# Reading a minibinder interface on a DUF3907 protein

The surface this minibinder covers, on a DUF3907 family protein from Bacillaceae, is mostly helical. It offers a small hydrophobic patch, flanked by acidic side chains and by a group of lysines and arginines, and a second hydrophobic stretch further along.

Target sequence: MENTRLKSELKRVVVFLEDVVDKITNYLNDTTITSLENEIAGDKDYFLKLLKSIRKLVVFCEEALDACITILRNQPFKEDVANQLLFKVYQQCIERYFHPKNDVWYEDSRSAYSSTKAIVFRKTPPPSLADLITAFEDDFQVVREALDKGVQPQF

Starting binder, 83 residues: GSEERFRELREEVEEFAKRHPEAGRAFLERLDRVDVASEELLASFERIFRYMLWSDDPEEYLPVLESRMELLAALSAASRAAR

A model of the two together, with the target as the first chain:
């Protein structure tokens, strides 16, 4: 039923957010501006902006994750609150991944038919960071499509 | 207890506001509306303040705080309506 379906969707988002938070946190724990500069010669200011962008992304994802867990534990399960939260996940996590506020990368609209990754960096990124970000793309896209269907009117 | 944690957080935010008046004021306005007995909300405020404290752009984290407050308020309002 609708309550069971919405719970399943929220639990799927929890699994997704747990993975994102875990992987980005582990990456950041092992990464400094110096370690990035040792990987490749590049623009230090751009590397700093990249780190800033993924730190913000993980903060939004972690807060969204905690909120999802809170709703799932609440009895009774409140569908209207869950829908509001899924919309915020879309706005604050999904959109921030594809369209970071500081514009360190962008989404290439041609990726759907060229089999290339959608994420395009504005400058040469450190390989480790590029690998991290592009490895998430499929998961972020799957969740984006699921949440987009959930908020669209049905005719 | 929760009252001591609230007081300690408030003191830290007041000190932060000396360096970041607008972000600190916005945080304090929201903190002053918190029910001290709400462990989940207080923990969220403490965590988000830590992000703001070490950021060169603390105001960007205020929407995260507002989203959390709205969520917990919506859960509380629905519970009161059911009574």
């Amino acid at each position: 039923m609708e309550n069971t379906r919405l719970k399943s969707e929220l639990k799927r988002v929890v699994v997704f957010l747990e993975d994102v938070v875990d992987k980005i946190t582990n990456y950041l724990n092992d990464t400094t501006i110096t370690s990035l500069e040792n990987e490749i010669a590049g623009d230090k200011d751009y590397f700093l902006k990249l780190l800033k962008s993924i730190r913000k992304l993980v903060v939004f994802c972690e807060e969204a994750l905690d909120a999802c867990i809170t709703i799932l534990r609440n009895q009774p399960f409140k569908e209207d609150v869950a829908n509001q939260l899924l919309f915020k996940v879309y706005q604050q996590c999904i959109e921030r991944y594809f369209h970071p506020k500081n514009d360190v990368w962008y989404e290439d609209s041609r990726s759907a038919y060229s089999s290339t990754k959608a994420i395009v960096f504005r400058k040469t990124p450190p390989p480790s960071l590029a690998d991290l970000i592009t490895a998430f793309e499929d998961d972020f896209q799957v969740v984006r499509e699921a949440l987009d269907k959930g908020v669209q009117p049905q005719f | 207890g929760s009252e001591e944690r609230f007081r300690e957080l408030r003191e830290e935010v007041e000190e932060f506001a000396k360096r970041h008046p607008e972000a600190g004021r916005a945080f304090l306005e929201r903190l002053d509306r918190v029910d001290v007995a709400s462990e989940e909300l207080l923990a969220s405020f403490e965590r988000i303040f830590r992000y703001m404290l070490w950021s060169d752009d603390p105001e960007e984290y205020l929407p995260v705080l507002e989203s959390r407050m709205e969520l917990l308020a919506a859960l509380s309002a629905a519970s009161r309506a059911a009574r």

At the start, the binder docked through its third and fourth helices. Its Arg47 paired with target Glu63 and Asp66, its Tyr51 rested on target Val59, and its Glu60 met target Lys56 and Arg96.

All structures and outcomes here were computed, not measured in an experiment. Each step mutated the template, meaning the best design so far, and was compared with it.

## Step 1: p.Ser55Thr

Swapping in p.Ser55Thr left an equally good binder by prediction, so the template stayed. Neither serine nor threonine at this loop position made steady contact with the target.

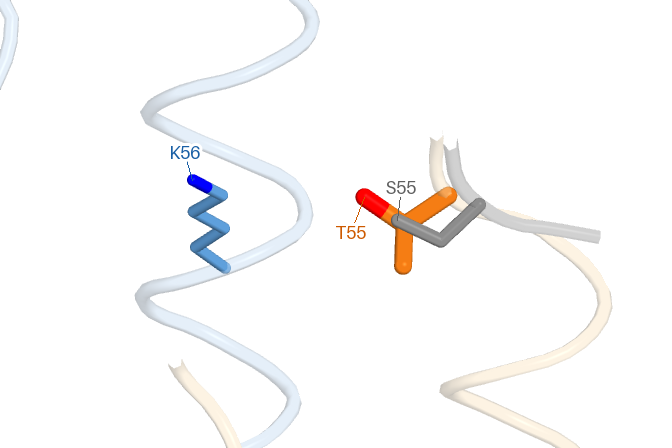
Binder p.Ser55Thr near target Lys56, with the old side chain gray, the new one orange and the target's residue blue. Throughout, dashed lines are the polar contacts of just the one model drawn; a bond that most other predictions lack is treated as absent in the text.

## Step 2: p.Tyr51Arg, p.Tyr61Phe and p.Ala74Phe

Due to these three mutations, the predicted interaction was undermined. Both binder tyrosines had leaned on target Val59, while binder Ala74 only grazed the target. The variant could not be placed reliably, and no single mutation can be blamed.

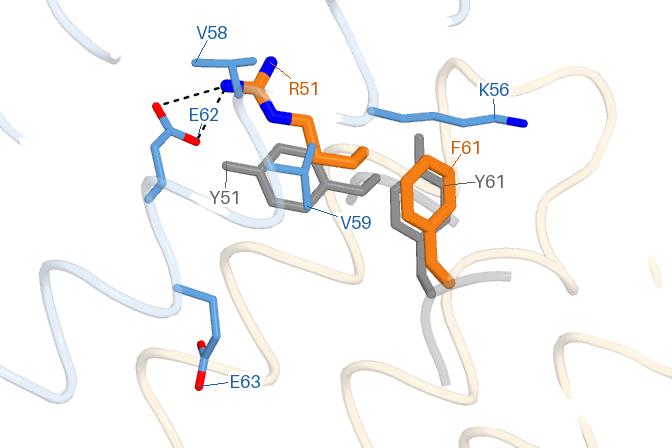
Binder p.Tyr51Arg and p.Tyr61Phe with target Lys56, Val59, Glu62 and Glu63.

## Step 3: p.Ala78Ser

Once p.Ala78Ser was in place, the binder was predicted to bind as before, and the template was kept. Serine lay against target Lys78 just as alanine had, so this spot on helix 4 seemed to accept either small residue.

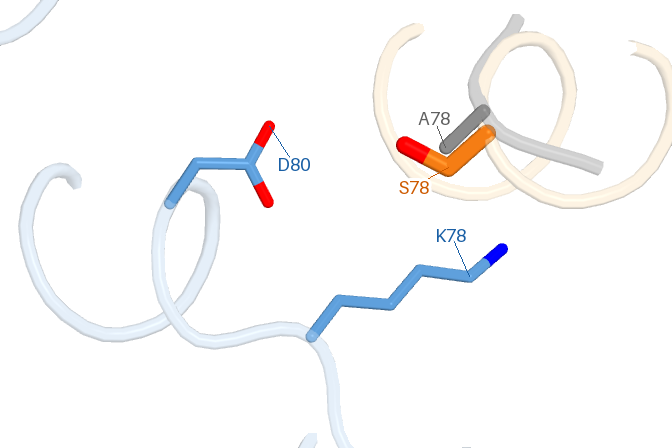
Binder p.Ala78Ser with target Lys78 and Asp80.

## Step 4: p.Ser44Phe, p.Asp56Glu and p.Glu70Asp

This triple variant was expected to bind about as well as the template and was not adopted. Binder position 44 still only brushed target Glu63, and binder Glu56 preserved the salt bridge to target Lys52. The shorter binder Asp70 lost the bridge to target Lys88, suggesting that pair was dispensable here.

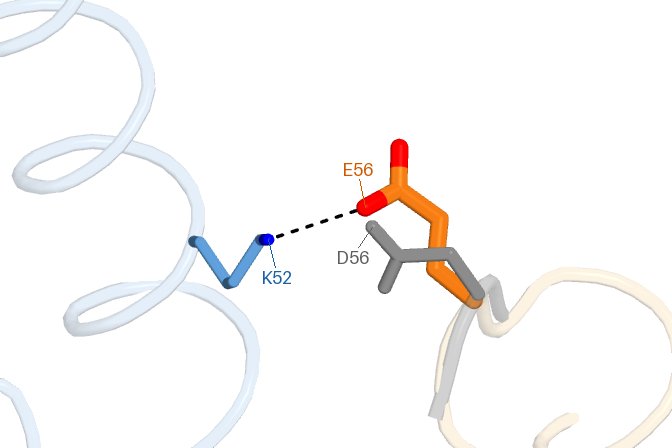
Binder p.Asp56Glu with target Lys52.

## Step 5: p.Ser67Pro

Swapping in p.Ser67Pro gave a weaker predicted binder. Binder Ser67 had touched target Lys88 and hydrogen-bonded to target Gln92, whereas the variant had no dependable placement. Proline lacks both a hydroxyl and a backbone NH, so it may have cost that bond and distorted helix 4.

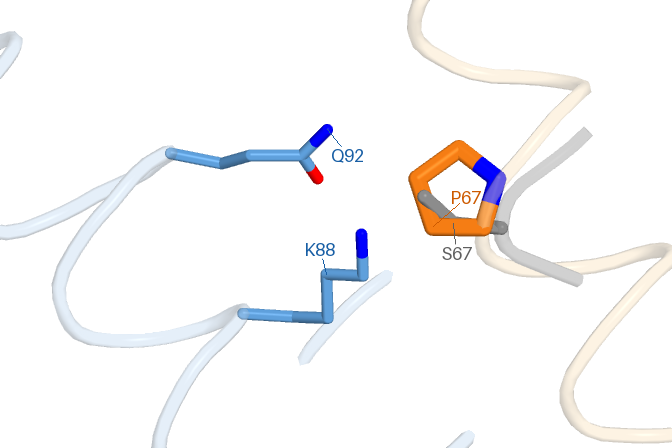
Binder p.Ser67Pro with target Lys88 and Gln92.

## Step 6: p.Ile48Pro, p.Leu75Ala and p.Ala78Pro

Due to this trio, the modelled interaction was severely undermined. The original residues had rested on target Glu63, Val81 and Lys78, respectively, and the new docking was uncertain. A proline in each binding helix is a plausible cause, though trimming the leucine could also have contributed.

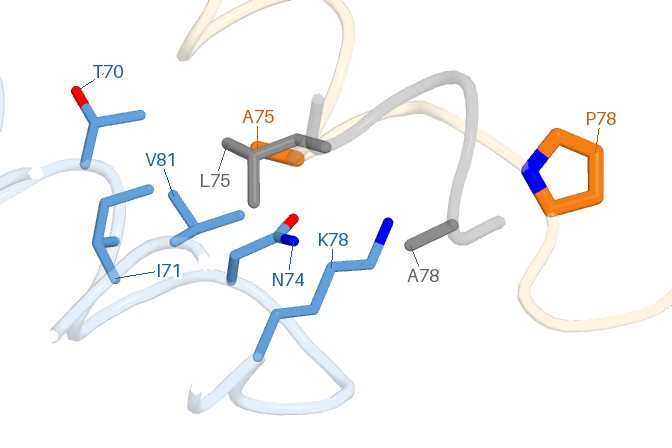
Binder p.Leu75Ala and p.Ala78Pro with target Asn74, Lys78 and Val81.

## Step 7: p.Leu75Gly

Once it carried p.Leu75Gly, the binder was predicted to bind more loosely. Binder Leu75 had covered target Val81, and no convincing complex emerged without it. Glycine offers no side chain to bury and tends to destabilize helices, either of which might explain the loss.

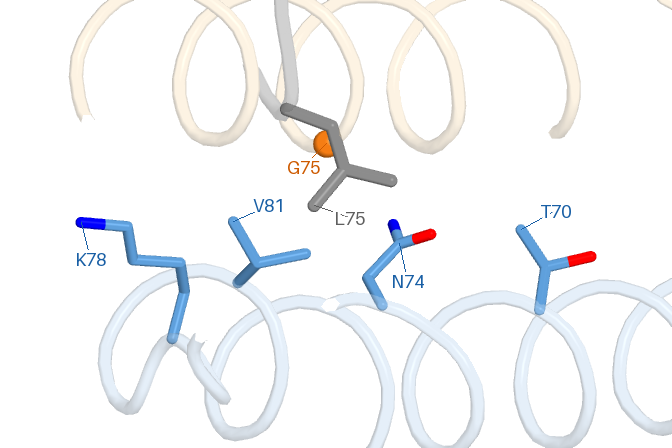
Binder p.Leu75Gly with target Thr70, Asn74, Lys78 and Val81.

## Step 8: p.Leu71Val

The p.Leu71Val variant was expected to bind about as well as the template, which stayed. On helix 4, valine kept the contact with target Ile71 but no longer reached target Ala67. Binder Glu40 and Ser44 gained hydrogen bonds to the target, perhaps offsetting the loss.

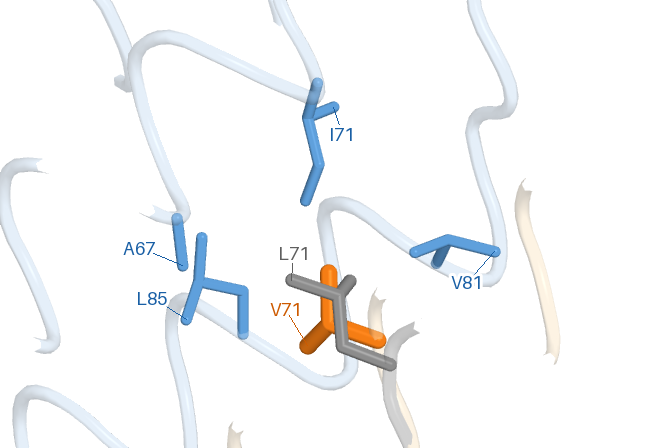
Binder p.Leu71Val with target Ala67, Ile71, Val81 and Leu85.

## Step 9: p.Leu75Phe

Swapping in p.Leu75Phe weakened predicted binding. Leucine had fitted against target Val81, but the phenylalanine variant could not be docked with confidence. Since glycine also fared worse, this site probably prefers a medium-sized aliphatic side chain.

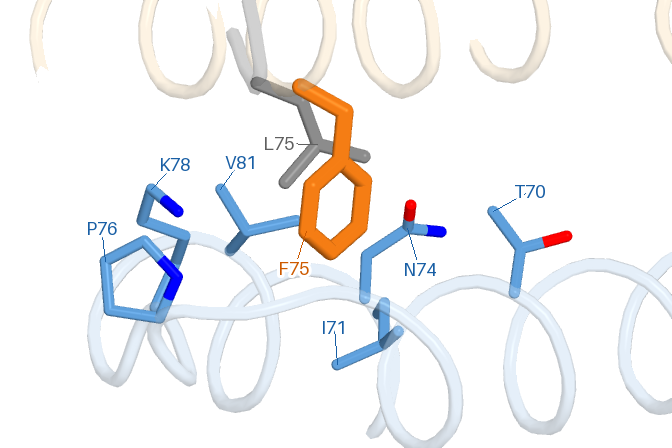
Binder p.Leu75Phe with target Ile71, Asn74, Lys78 and Val81.

## Step 10: p.Tyr51Phe, p.Leu53Glu and p.Ala78Ser

Due to these mutations, the predicted interaction was greatly reinforced, and the variant became the template. On helix 3, binder Phe51 stayed on target Val59 but gave up tyrosine's hydrogen bond to target Glu62, which now formed a salt bridge with binder Arg47. Removing the hydroxyl may have freed that carboxylate for a charged partner.

Binder position 53 had no lasting target contact before or after, and binder Ser78, neutral on its own in step 3, still met target Lys78. That points to p.Tyr51Phe, although an indirect effect of p.Leu53Glu cannot be excluded.

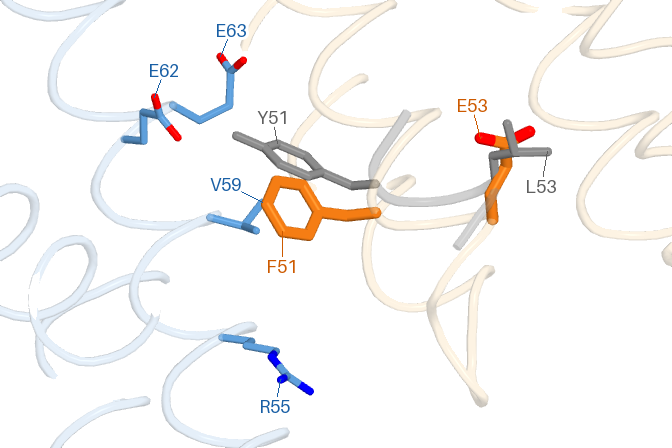
Binder p.Tyr51Phe and p.Leu53Glu with target Arg55, Val59, Glu62 and Glu63.

## Step 11: p.Phe51Tyr, p.Glu60Gln and p.Ser79Arg

Once these three were introduced, the binder was predicted to bind far more loosely. Binder Glu60 had formed salt bridges with target Lys56 and Arg96, which neutral glutamine cannot do. The variant also restored the hydroxyl at binder position 51 and put a positive charge near target Lys78. Any of these could have hurt, and there was no trustworthy structure to separate them.

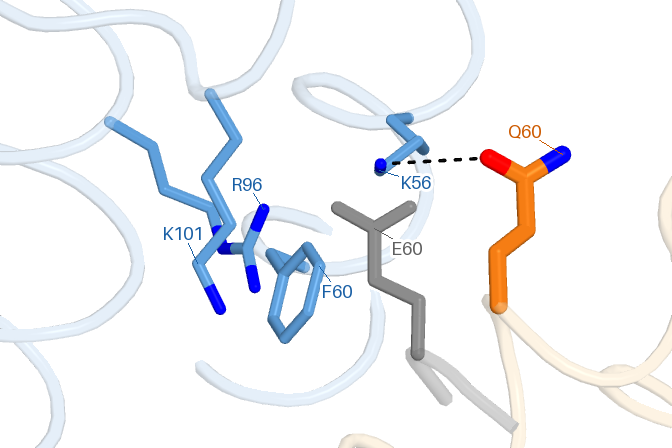
Binder p.Glu60Gln with target Lys56, Phe60, Arg96 and Lys101.

## Step 12: p.Glu40Asp, p.Phe51Tyr and p.Trp54Glu

This variant was expected to bind less avidly than the template. Binder Tyr51 reclaimed target Glu62 while binder Arg47 lost its bridge there, consistent with the two competing. However, binder position 40 also let go of target Thr70, and position 54 of target Lys52 and Arg55, so the cause may be shared.

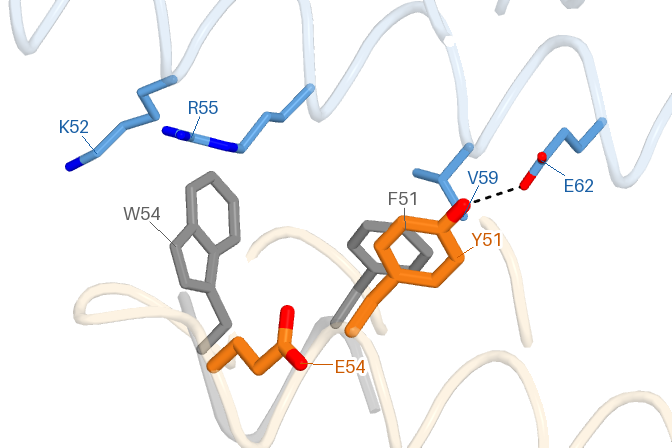
Binder p.Phe51Tyr and p.Trp54Glu with target Lys52, Arg55, Val59 and Glu62.

## Step 13: p.Glu60Asp

Swapping in p.Glu60Asp produced a stronger predicted binder, which became the template. Near the start of helix 4, aspartate kept the salt bridges to target Lys56 and Arg96 and added one to target Lys101. The same charge on a shorter side chain apparently sat better within this basic cluster.

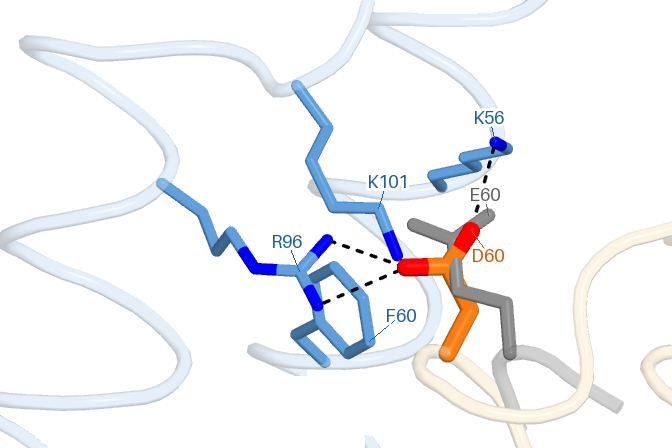
Binder p.Glu60Asp with target Lys56, Phe60, Arg96 and Lys101.

## Step 14: p.Glu22Ala

Due to p.Glu22Ala, the computed interaction was undermined. Neither residue at this helix 2 position steadily touched the target. Packing shifted around binder Phe51, Trp54 and Tyr61, but the contacts do not explain why.

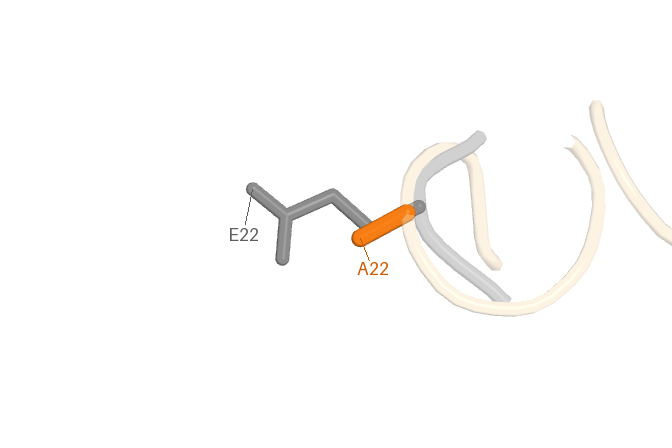
Binder p.Glu22Ala, with the old binder laid onto the new pose and no target residue close enough to draw.

## Step 15: p.Ser44Tyr, p.Arg47Asn and p.Ile48Lys

Once helix 3 carried all three, the binder was predicted to bind much more loosely. Binder Tyr44 kept a hydrogen bond to target Glu63, but binder Asn47 lost arginine's bridges to target Glu62, Glu63 and Asp66. Binder Lys48 only skimmed the surface where isoleucine had packed, and the binder shifted on the target.

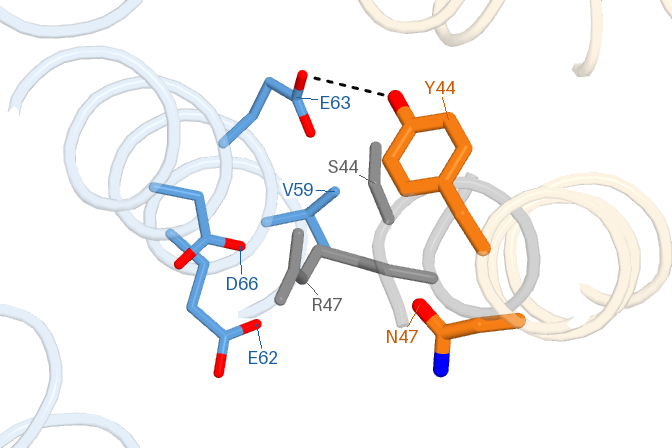
Binder p.Arg47Asn and p.Ser44Tyr with target Val59, Glu62, Glu63 and Asp66.

## Step 16: p.Arg47Asn

The p.Arg47Asn variant was expected to bind far less avidly than the template. The salt bridges across the acidic patch gave way to a hydrogen bond with target Glu63. This mutation alone was enough for a large loss, probably because asparagine has neither the charge nor the reach of arginine.

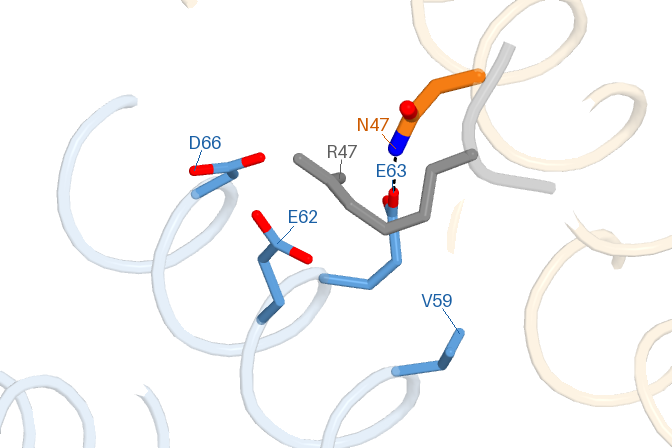
Binder p.Arg47Asn with target Val59, Glu62, Glu63 and Asp66.

## Step 17: p.Glu59Gln

Swapping in p.Glu59Gln left a much weaker predicted binder. On helix 4, binder Glu59 had made a salt bridge to target Lys101 and a backbone hydrogen bond with target Arg96, and glutamine held neither. The two residues are nearly the same size, so charge was probably what mattered.

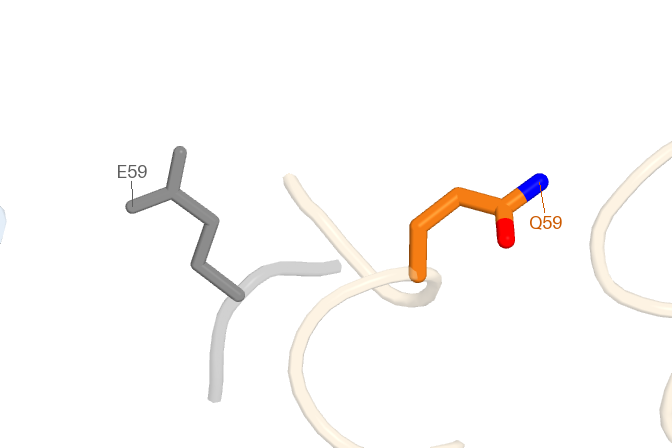
Binder p.Glu59Gln, with the old binder superimposed on the new pose and no target residue near enough to show.

## Step 18: p.Ser2Leu, p.Glu40Asp and p.Leu72Asp

Due to these mutations, the predicted interaction was sharply undermined. None of the original residues had steady target contacts in the template. Binder Asp40 gained a salt bridge to target Arg73, while binder Arg47 and Phe51 lost some packing. Replacing a helix 4 leucine with a charge may have disturbed the binder's fold, but that mutation was not tested alone.

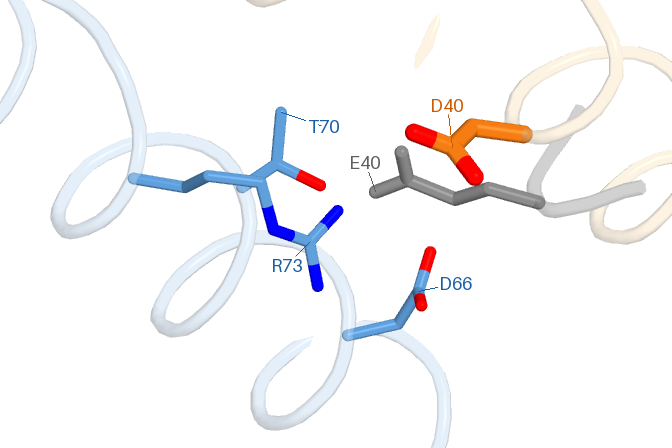
Binder p.Glu40Asp with target Asp66, Thr70 and Arg73.

## The final design

The best design came from step 13. It carried p.Tyr51Phe, p.Leu53Glu, p.Glu60Asp and p.Ala78Ser, had a confidently modelled interface, and was predicted to bind far better than the starting design.

Final sequence: GSEERFRELREEVEEFAKRHPEAGRAFLERLDRVDVASEELLASFERIFRFMEWSDDPEDYLPVLESRMELLAALSASSRAAR

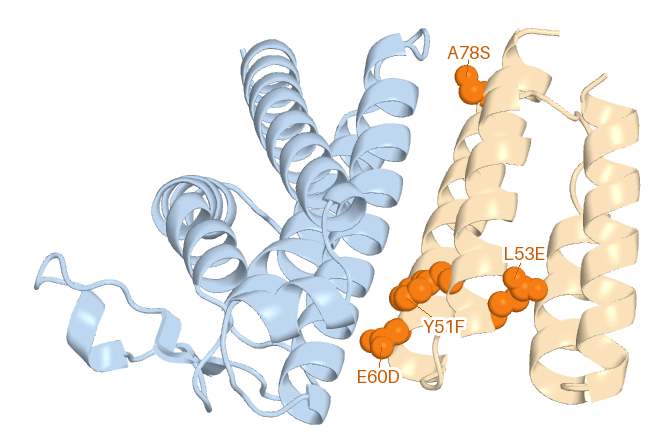
The final complex, with the target pale blue, the binder pale orange and the side chains that differ from the start as orange spheres.

## What this target wants

The predictions favor a hydrophobic center between two charged anchors. One anchor is a long, positive side chain at binder position 47, where arginine spanned target Glu62, Glu63 and Asp66. The other is the binder's acidic pair, Glu59 and Asp60, facing target Lys56, Arg96 and Lys101. Between them, the best designs placed phenylalanine at binder position 51 on target Val59, with binder Trp54 nearby on target Lys52 and Arg55, though neither position was mutated alone.

Along binder helix 4, the predictions favor leucine at 75, and accept leucine or valine at 71 and alanine or serine at 78. They argue against neutralizing either anchor, putting proline into the contact stretches of the helices, or assuming that a position away from the interface, such as binder Glu22, is free to change.